Biochemist: A phenylalanine at the end of a helix, with charged residues close by, marks this site on an HTH hxlR-type domain-containing protein from Methanobacteriaceae. The binder is a nanobody, numbered sequentially along its chain rather than by an antibody scheme.

The target sequence is: MAKFESNYCPVNETLKIISGKWHLLIIRDLFFGKTRFKEFKEDKPALSNKVLTECLKDLESNGLISKTNIDDSKITEYSLTEEGKRMNRILYELAMFTLEKDDTATDDESEEMTNIFKNTLNID

The starting nanobody is: QWQLVESGGGLVQAGGSLRLSCTASGFSIAHYVMGWYRQTAGNEREWVAFININGGATYADSVKGRFTISRDNAKNTVYLQMNSLKPEDTAVYYCAAFGLKGDYVKYYWGQGTPVTVSS

This is the structural model for those sequences.
């Protein structure tokens, strides 16, 4: 029996994994070099410690991030798994949708932001 | 206070080489996409190269194959090795760091180091 017969949508299955805005925003932060709980929390007043903890546990349980303890410092760092890195194109298209709508940026400004995201997200 | 300080600029003959350095203080470059830009008088800054946190480098077409960006996170320094220099490479070269402040991409700029390539 084929998996795609009924009650299956690949978009919906992805949304079950990235079930809130914080899931994608934390993955974005990891691509930009943030690795620690306090870094994800910085300058995000709407993000509580409880919500961040739950988000990190969700991402880890879905195999998108892993955590390691840094040697003698007792610091936990998070990193993207190979599967987590495959979220790069989703983040890229979210950014491009916004940039294509932005009438206030010059063509040069939009191209610069596009190149920053391409490099950060490892988009060929 | 966050600073980026470029060095290594100067006068060089066409075909020559220079190595630019950019050292950060007040923050660690390990968490930032680093880049080089250049600017000639009367023009906007143009992108030269980026290097992401994992060492992935990208280059403007005009410098590809001649310039190499690298980073040494332990020294908090990014480099631009410029080979086969042409008079068209004459510019003030600026180091940049790109990171997130909360949900916003922020740019941090150095003061620049001048490079003159004579024919």
């Amino acid at each position: 029996m084929a998996k795609f017969e009924s009650n299956y949508c690949p978009v919906n299955e992805t949304l079950k994994i990235i079930s809130g805005k914080w899931h994608l925003l934390i993955i974005r932060d990891l691509f930009f070099g943030k690795t620690r709980f306090k870094e994800f929390k910085e300058d995000k007043p709407a993000l509580s410690n409880k919500v961040l903890t739950e988000c990190l546990k969700d991402l880890e349980s879905n195999g998108l991030i892993s955590k390691t303890n840094i040697d003698d410092s007792k610091i936990t760092e998070y990193s993207l798994t190979e599967e987590g890195k495959r979220m790069n194109r989703i983040l890229y298209e979210l950014a491009m949708f916004t940039l294509e709508k932005d009438d206030t940026a010059t063509d040069d400004e939009s191209e610069e932001m596009t190149n920053i995201f391409k490099n950060t997200l490892n988009i060929d | 206070q966050w600073q980026l300080v470029e060095s290594g600029g100067g006068l060089v003959q066409a075909g020559g080489s220079l190595r630019l350095s950019c050292t950060a203080s007040g923050f660690s470059i390990a968490h930032y996409v680093m880049g080089w830009y250049r600017q000639t008088a009367g023009n906007e800054r143009e992108w030269v190269a980026f290097i992401n946190i994992n060492g992935g480098a990208t280059y403007a077409d005009s410098v590809k194959g001649r310039f190499t960006i690298s980073r040494d996170n332990a020294k908090n320094t990014v480099y631009l090795q410029m080979n086969s220099l042409k008079p068209e490479d004459t510019a003030v070269y600026y180091c940049a760091a790109f990171g997130l402040k909360g949900d916003y991409v922020k740019y941090y700029w150095g003061q620049g180091t001048p490079v003159t390539v004579s024919s």

How do the two meet?

Structural biologist: The nanobody's CDR3 lies over that phenylalanine, target Phe32, while CDR2 and part of the framework face the target helix that runs through Glu112, Ile116 and Asn119. All the structures are models, and every effect on binding is a computed estimate that no experiment has checked. Each round is compared with the baseline, the best design up to that point.

Biochemist: What does Leu100Gly do in CDR3?

Structural biologist: It is predicted to bind worse. The nanobody's Leu100 rests against target Arg28, Asp29 and Phe32, and with glycine there the model cannot place the binder reliably. Glycine removes the hydrocarbon covering that patch and also loosens the backbone, so either effect could be responsible. Leucine stays.

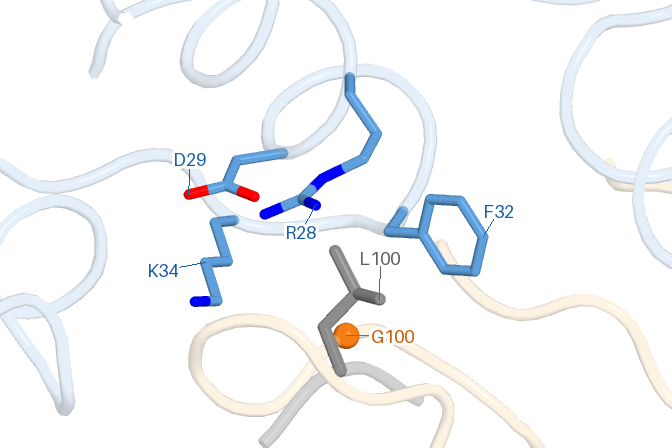
Leu100Gly is shown with the old side chain in gray, the new residue in orange, and target Arg28, Asp29, Phe32 and Lys34 in blue. These views use one predicted model apiece and draw its polar contacts as dashes; the discussion ignores those that don't recur across predictions.

Biochemist: And next door, Lys101Tyr?

Structural biologist: Predicted affinity is about the same. Lys101 only grazes target Asp43, whereas tyrosine lies against it and forms a hydrogen bond. An exposed aspartate already bonds well with water, which may be why the new contact adds so little. The baseline is unchanged.

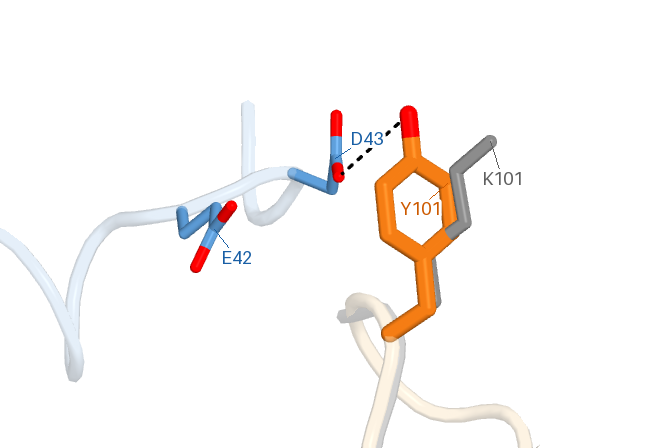
Lys101Tyr is shown beside target Glu42 and Asp43.

Biochemist: What about Ile53Arg/Leu100Tyr, which changes CDR2 and CDR3 together?

Structural biologist: The calculation disfavors the pair, so neither is kept. Ile53 normally touches target Gly33, right beside the patch under Leu100, and the variant has no dependable binding pose. Arginine brings a long, charged side chain and tyrosine a broad, rigid ring. Either might fit poorly there, but this round cannot separate them.

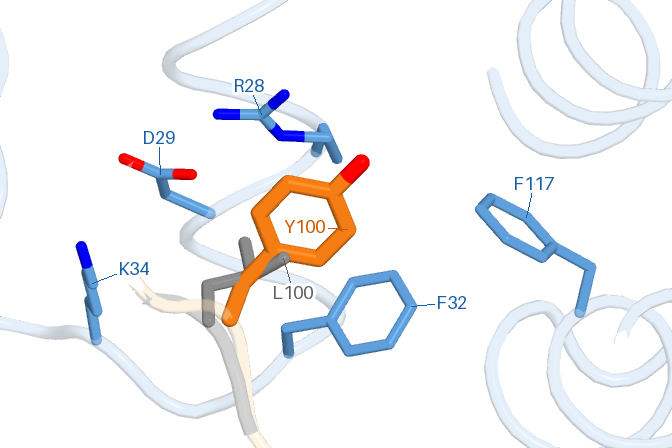
Leu100Tyr is shown among target Arg28, Asp29, Phe32, Lys34 and Phe117.

Biochemist: How does Gly102Ile fare, in the middle of CDR3?

Structural biologist: By the model, it is less likely to bind. Gly102 skims target Arg28, Lys34 and the loop from Glu42 to Lys44, and with isoleucine the docking becomes uncertain. I infer that a branched, greasy side chain has little room among those charges, or that CDR3 needs a turn that glycine makes easily. Glycine is retained.

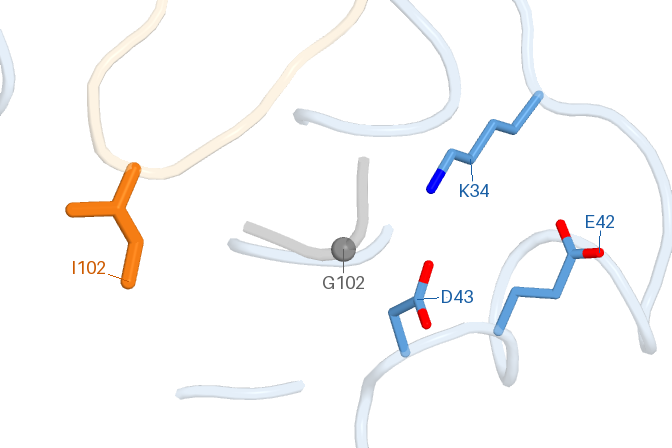
Gly102Ile is overlaid on the earlier design's pose, near target Lys34, Glu42 and Asp43.

Biochemist: Moving to the start of CDR2, what comes of Phe50Gln?

Structural biologist: It is predicted to bind about as well, and the baseline stands. Phe50 lies across target Asn115, Ile116 and Asn119, while glutamine hydrogen-bonds to Thr120 and the nanobody shifts. Its Val33 moves from target Thr120 to Phe32, its Trp47 meets Asn119, and its Asn52 meets Gly33. However, its His31 and Tyr37 lose their hydrogen bonds to the target's Gly33 backbone and Glu112, respectively. The gains and losses appear to cancel.

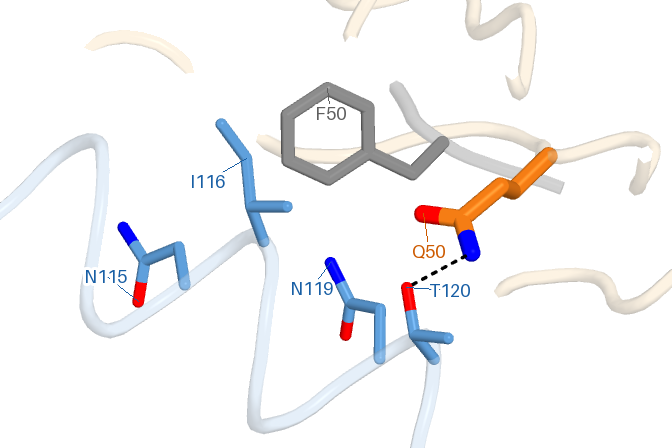
Phe50Gln is shown with target Asn115, Ile116, Asn119 and Thr120.

Biochemist: And Phe50Trp/Lys101Arg?

Structural biologist: Predicted affinity decreases, and both are dropped. The model finds no convincing arrangement to replace the one with Phe50 on the target helix and Lys101 near target Asp43. Each mutation keeps its chemical class but adds size. Tryptophan crowding the helix is plausible, although arginine could also contribute.

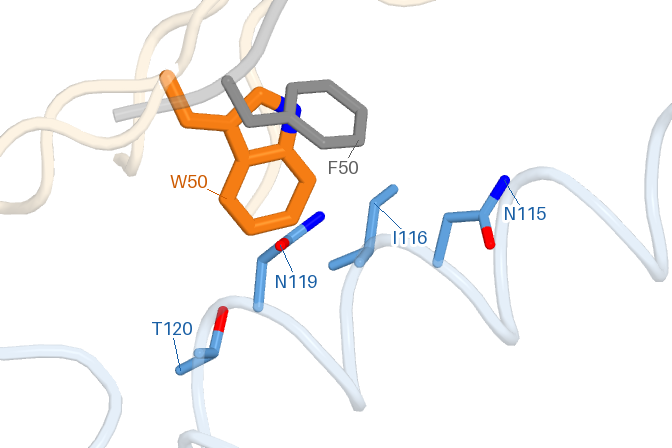
Phe50Trp is shown against target Asn115, Ile116, Asn119 and Thr120.

Biochemist: What happens with Asn52Gln/Leu100Met, again in CDR2 and CDR3?

Structural biologist: The pair is computed to be roughly neutral, so the baseline holds. Like asparagine, Gln52 touches target Asn119 and hydrogen-bonds to its backbone and to Asn122. Met100 still covers target Arg28 and Phe32, giving up Asp29 while its backbone bonds to Lys34. The nanobody's Gly56 loses a backbone hydrogen bond to Asn119, but both replacements largely seem to do the original jobs.

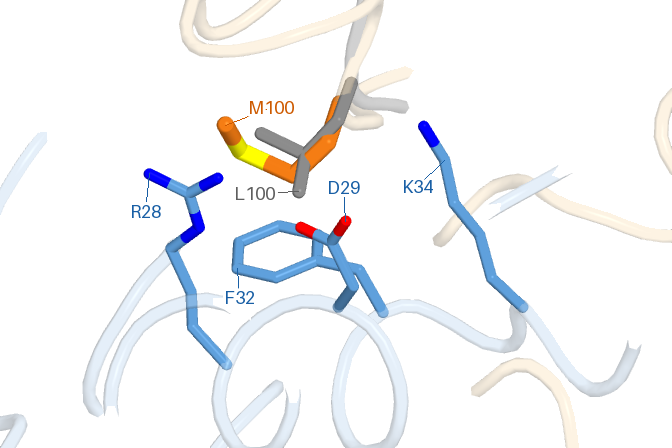
Leu100Met is shown with target Arg28, Asp29, Phe32 and Lys34.

Biochemist: How about Phe50Thr/Leu100Tyr?

Structural biologist: That variant is predicted to bind worse and is set aside. Its placement is too uncertain to read contacts from. Threonine probably cannot span target Asn115, Ile116 and Asn119 as Phe50 does, and tyrosine may be too bulky beside target Phe32. Both variants containing Tyr100 fall behind, which is suggestive, but each carries a second mutation.

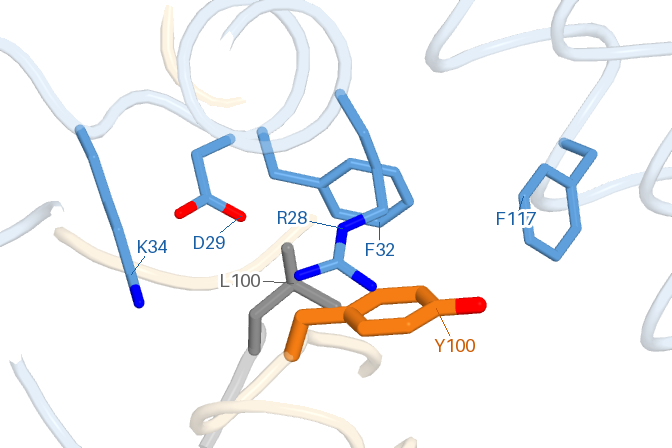
Leu100Tyr is shown near target Arg28, Asp29, Phe32, Lys34 and Phe117.

Biochemist: Toward the end of CDR3, what does Tyr107Phe do?

Structural biologist: Predicted affinity increases, and this becomes the baseline. Tyr107 leans on target Glu112 and Ile116, whereas phenylalanine keeps only the Ile116 contact. No new contact explains the gain. Perhaps the tyrosine hydroxyl is partly shielded from water without a good hydrogen bond in return.

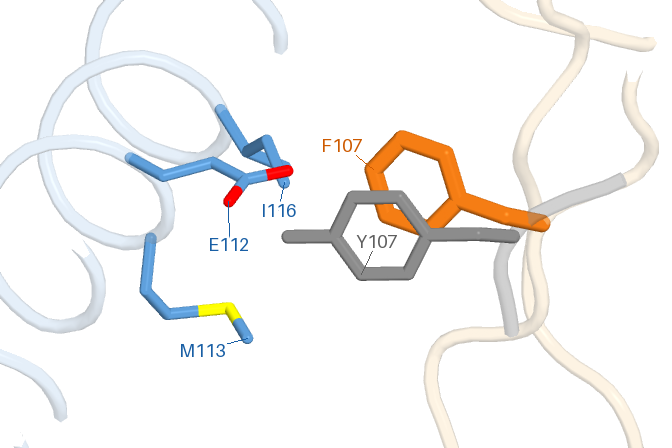
Tyr107Phe is shown beside target Glu112, Met113 and Ile116.

Biochemist: With Phe107 in place, what about Asp103Gln in the same loop?

Structural biologist: It is computed to be unfavorable. Asp103 forms a salt bridge with target Arg28. Glutamine hydrogen-bonds to that arginine and to the target's Asp43 backbone, and touches Lys44, but it carries no charge. Elsewhere, the nanobody's Val105 gains contact with target Phe117, while its Tyr37, Trp47 and Gly56 lose interactions with Glu112, Asn115 and Asn119, respectively. The charge pair may help hold the whole binder in position, and Asp103 stays.

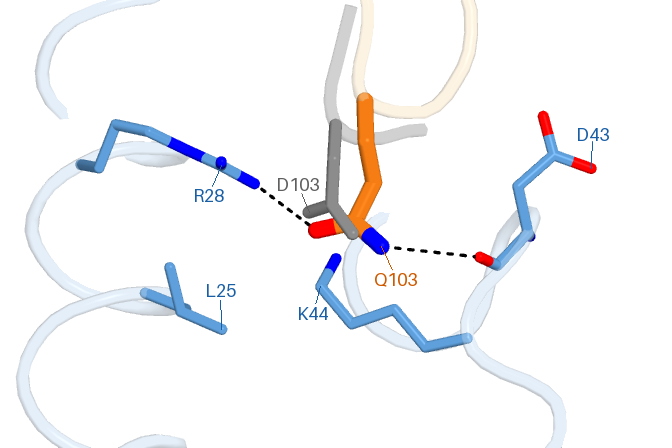
Asp103Gln is shown with target Leu25, Arg28, Asp43 and Lys44.

Biochemist: Back in CDR2, how does Asn54Phe fare?

Structural biologist: It is predicted to bind far better. Asn54 hardly reaches target Asn122, but phenylalanine settles against Phe31 and Lys85. An aromatic ring suits both another ring and the long hydrocarbon stem of a lysine, so the likely benefit is nonpolar surface buried by a previously almost idle position. The nanobody's Val105 also picks up target Ile116. Phe54 joins Phe107 in the baseline.

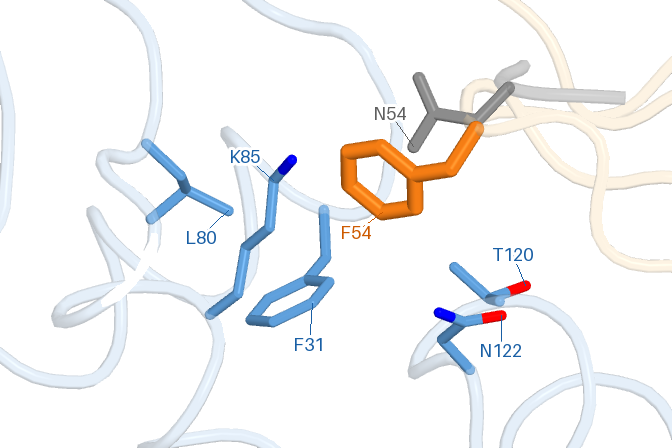
Asn54Phe is shown among target Phe31, Leu80, Lys85, Thr120 and Asn122.

Biochemist: What does Leu100Met do by itself on that baseline?

Structural biologist: The calculation shows no clear preference, so leucine remains. Methionine again keeps target Arg28 and Phe32 and lets go of Asp29. The nanobody's Lys101 gains a salt bridge to target Asp43, and its Gly102 backbone bonds to Arg28, without a net benefit. Either nonpolar chain seems adequate for this patch.

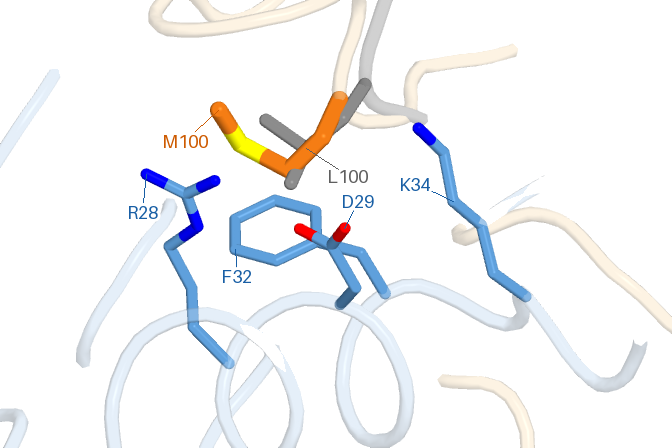
Leu100Met is shown beside target Arg28, Asp29, Phe32 and Lys34.

Biochemist: And Thr58Tyr/Gly102Val, in CDR2 and CDR3?

Structural biologist: Predicted affinity decreases sharply, and neither is carried forward. Thr58 touches and hydrogen-bonds to target Asn119, Gly102 sits close to the charged target loops, and the variant yields no trustworthy pose. Tyrosine may be too long to reproduce threonine's bond. Valine may cause the same trouble as isoleucine does at 102, but the blame cannot be divided here.

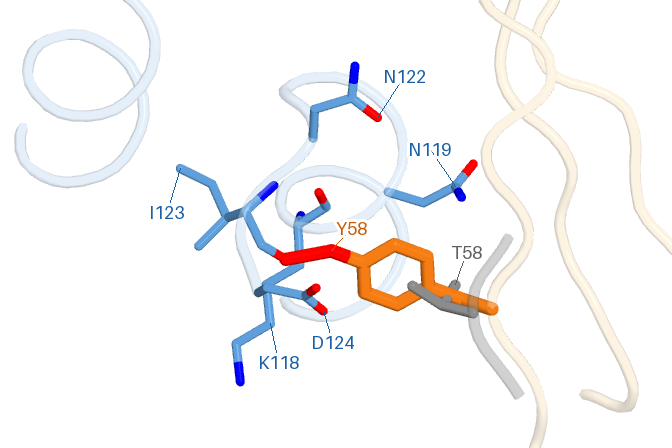
Thr58Tyr is shown with target Lys118, Asn119, Asn122, Ile123 and Asp124.

Biochemist: What about Phe98Ile/Phe107Arg, at opposite ends of CDR3?

Structural biologist: The calculation favors the pair, and both enter the baseline. Phe98 touches target Phe32 and Ile116, and the smaller isoleucine keeps only Ile116. Position 107 trades its own Ile116 contact for a salt bridge with target Glu112. In the framework, Trp47 now hydrogen-bonds to target Glu111 and lies against both glutamates. A positive charge suits this acidic stretch, and less bulk at 98 may let the framework approach, but neither mutation is assessed alone.

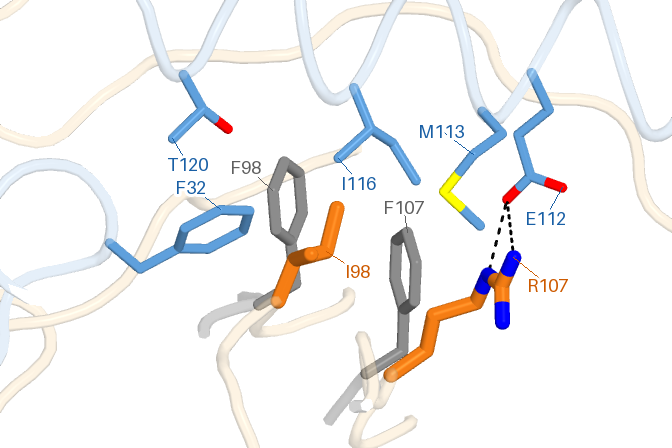
Phe98Ile/Phe107Arg is shown with target Phe32, Glu112, Met113, Ile116 and Thr120.

Biochemist: What follows from reversing a CDR3 charge with Lys101Glu?

Structural biologist: By the model, it is about as likely to bind. In this baseline Lys101 forms a salt bridge with target Asp43, while glutamate merely brushes it. That bridge apparently contributes little, perhaps because water screens it, which agrees with the tolerance for tyrosine here. Lysine is kept.

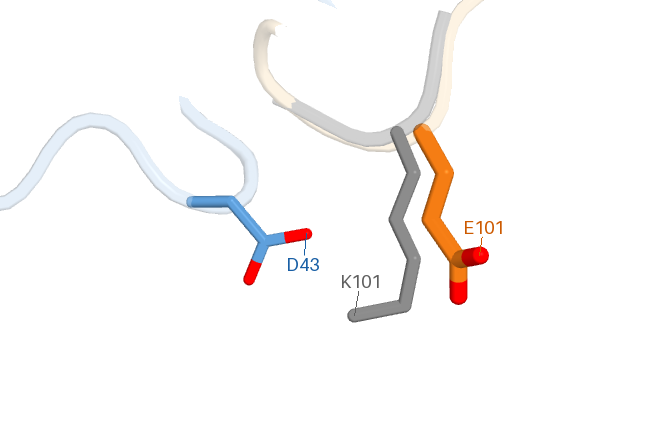
Lys101Glu is shown next to target Asp43.

Biochemist: Which design comes out best overall?

Structural biologist: The one carrying Asn54Phe/Phe98Ile/Tyr107Arg relative to the start, and it is predicted to bind far better than that starting nanobody.

Its sequence is: QWQLVESGGGLVQAGGSLRLSCTASGFSIAHYVMGWYRQTAGNEREWVAFINIFGGATYADSVKGRFTISRDNAKNTVYLQMNSLKPEDTAVYYCAAIGLKGDYVKRYWGQGTPVTVSS

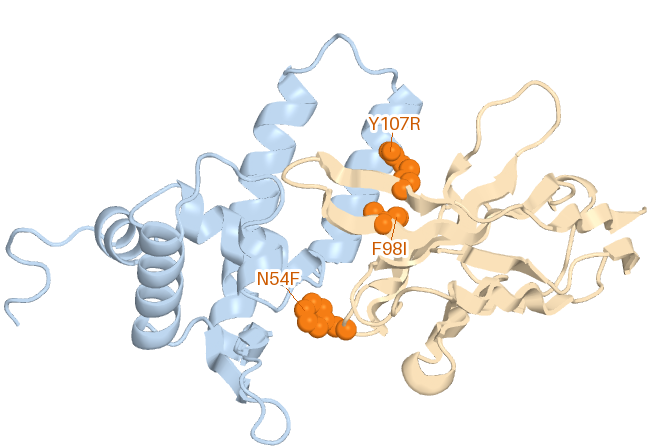
The whole final complex is shown with the target in pale blue, the nanobody in pale orange, and the side chains from Asn54Phe/Phe98Ile/Tyr107Arg as orange spheres.

Biochemist: So what does this target want from a binder?

Structural biologist: The predictions favor nonpolar contacts bordered by well-placed charges. On the nanobody, that means an aromatic ring at 54 against target Phe31 and Lys85, and leucine or methionine at 100 over target Arg28 and Phe32. Ile98 and Val105 cover target Ile116, with Val105 also reaching Phe32, Met113 and Phe117. Aspartate is preferred at 103 to pair with target Arg28, and arginine at 107, at least alongside Ile98, to pair with target Glu112. The best design also keeps hydrogen bonds from its Asn52, Gly56 and Thr58 to target Asn119, and from its framework Tyr37 and Trp47 to target Glu112 and Glu111.

Position 101 tolerates tyrosine or glutamate, and 50 accepts glutamine with a shifted pose. The calculations argue against stripping the side chain from 100, neutralizing 103, or replacing Gly102 with a branched residue. Tyrosine at 58 or 100, arginine at 53, and tryptophan or threonine at 50 also deserve caution, though they are disfavored only as members of pairs.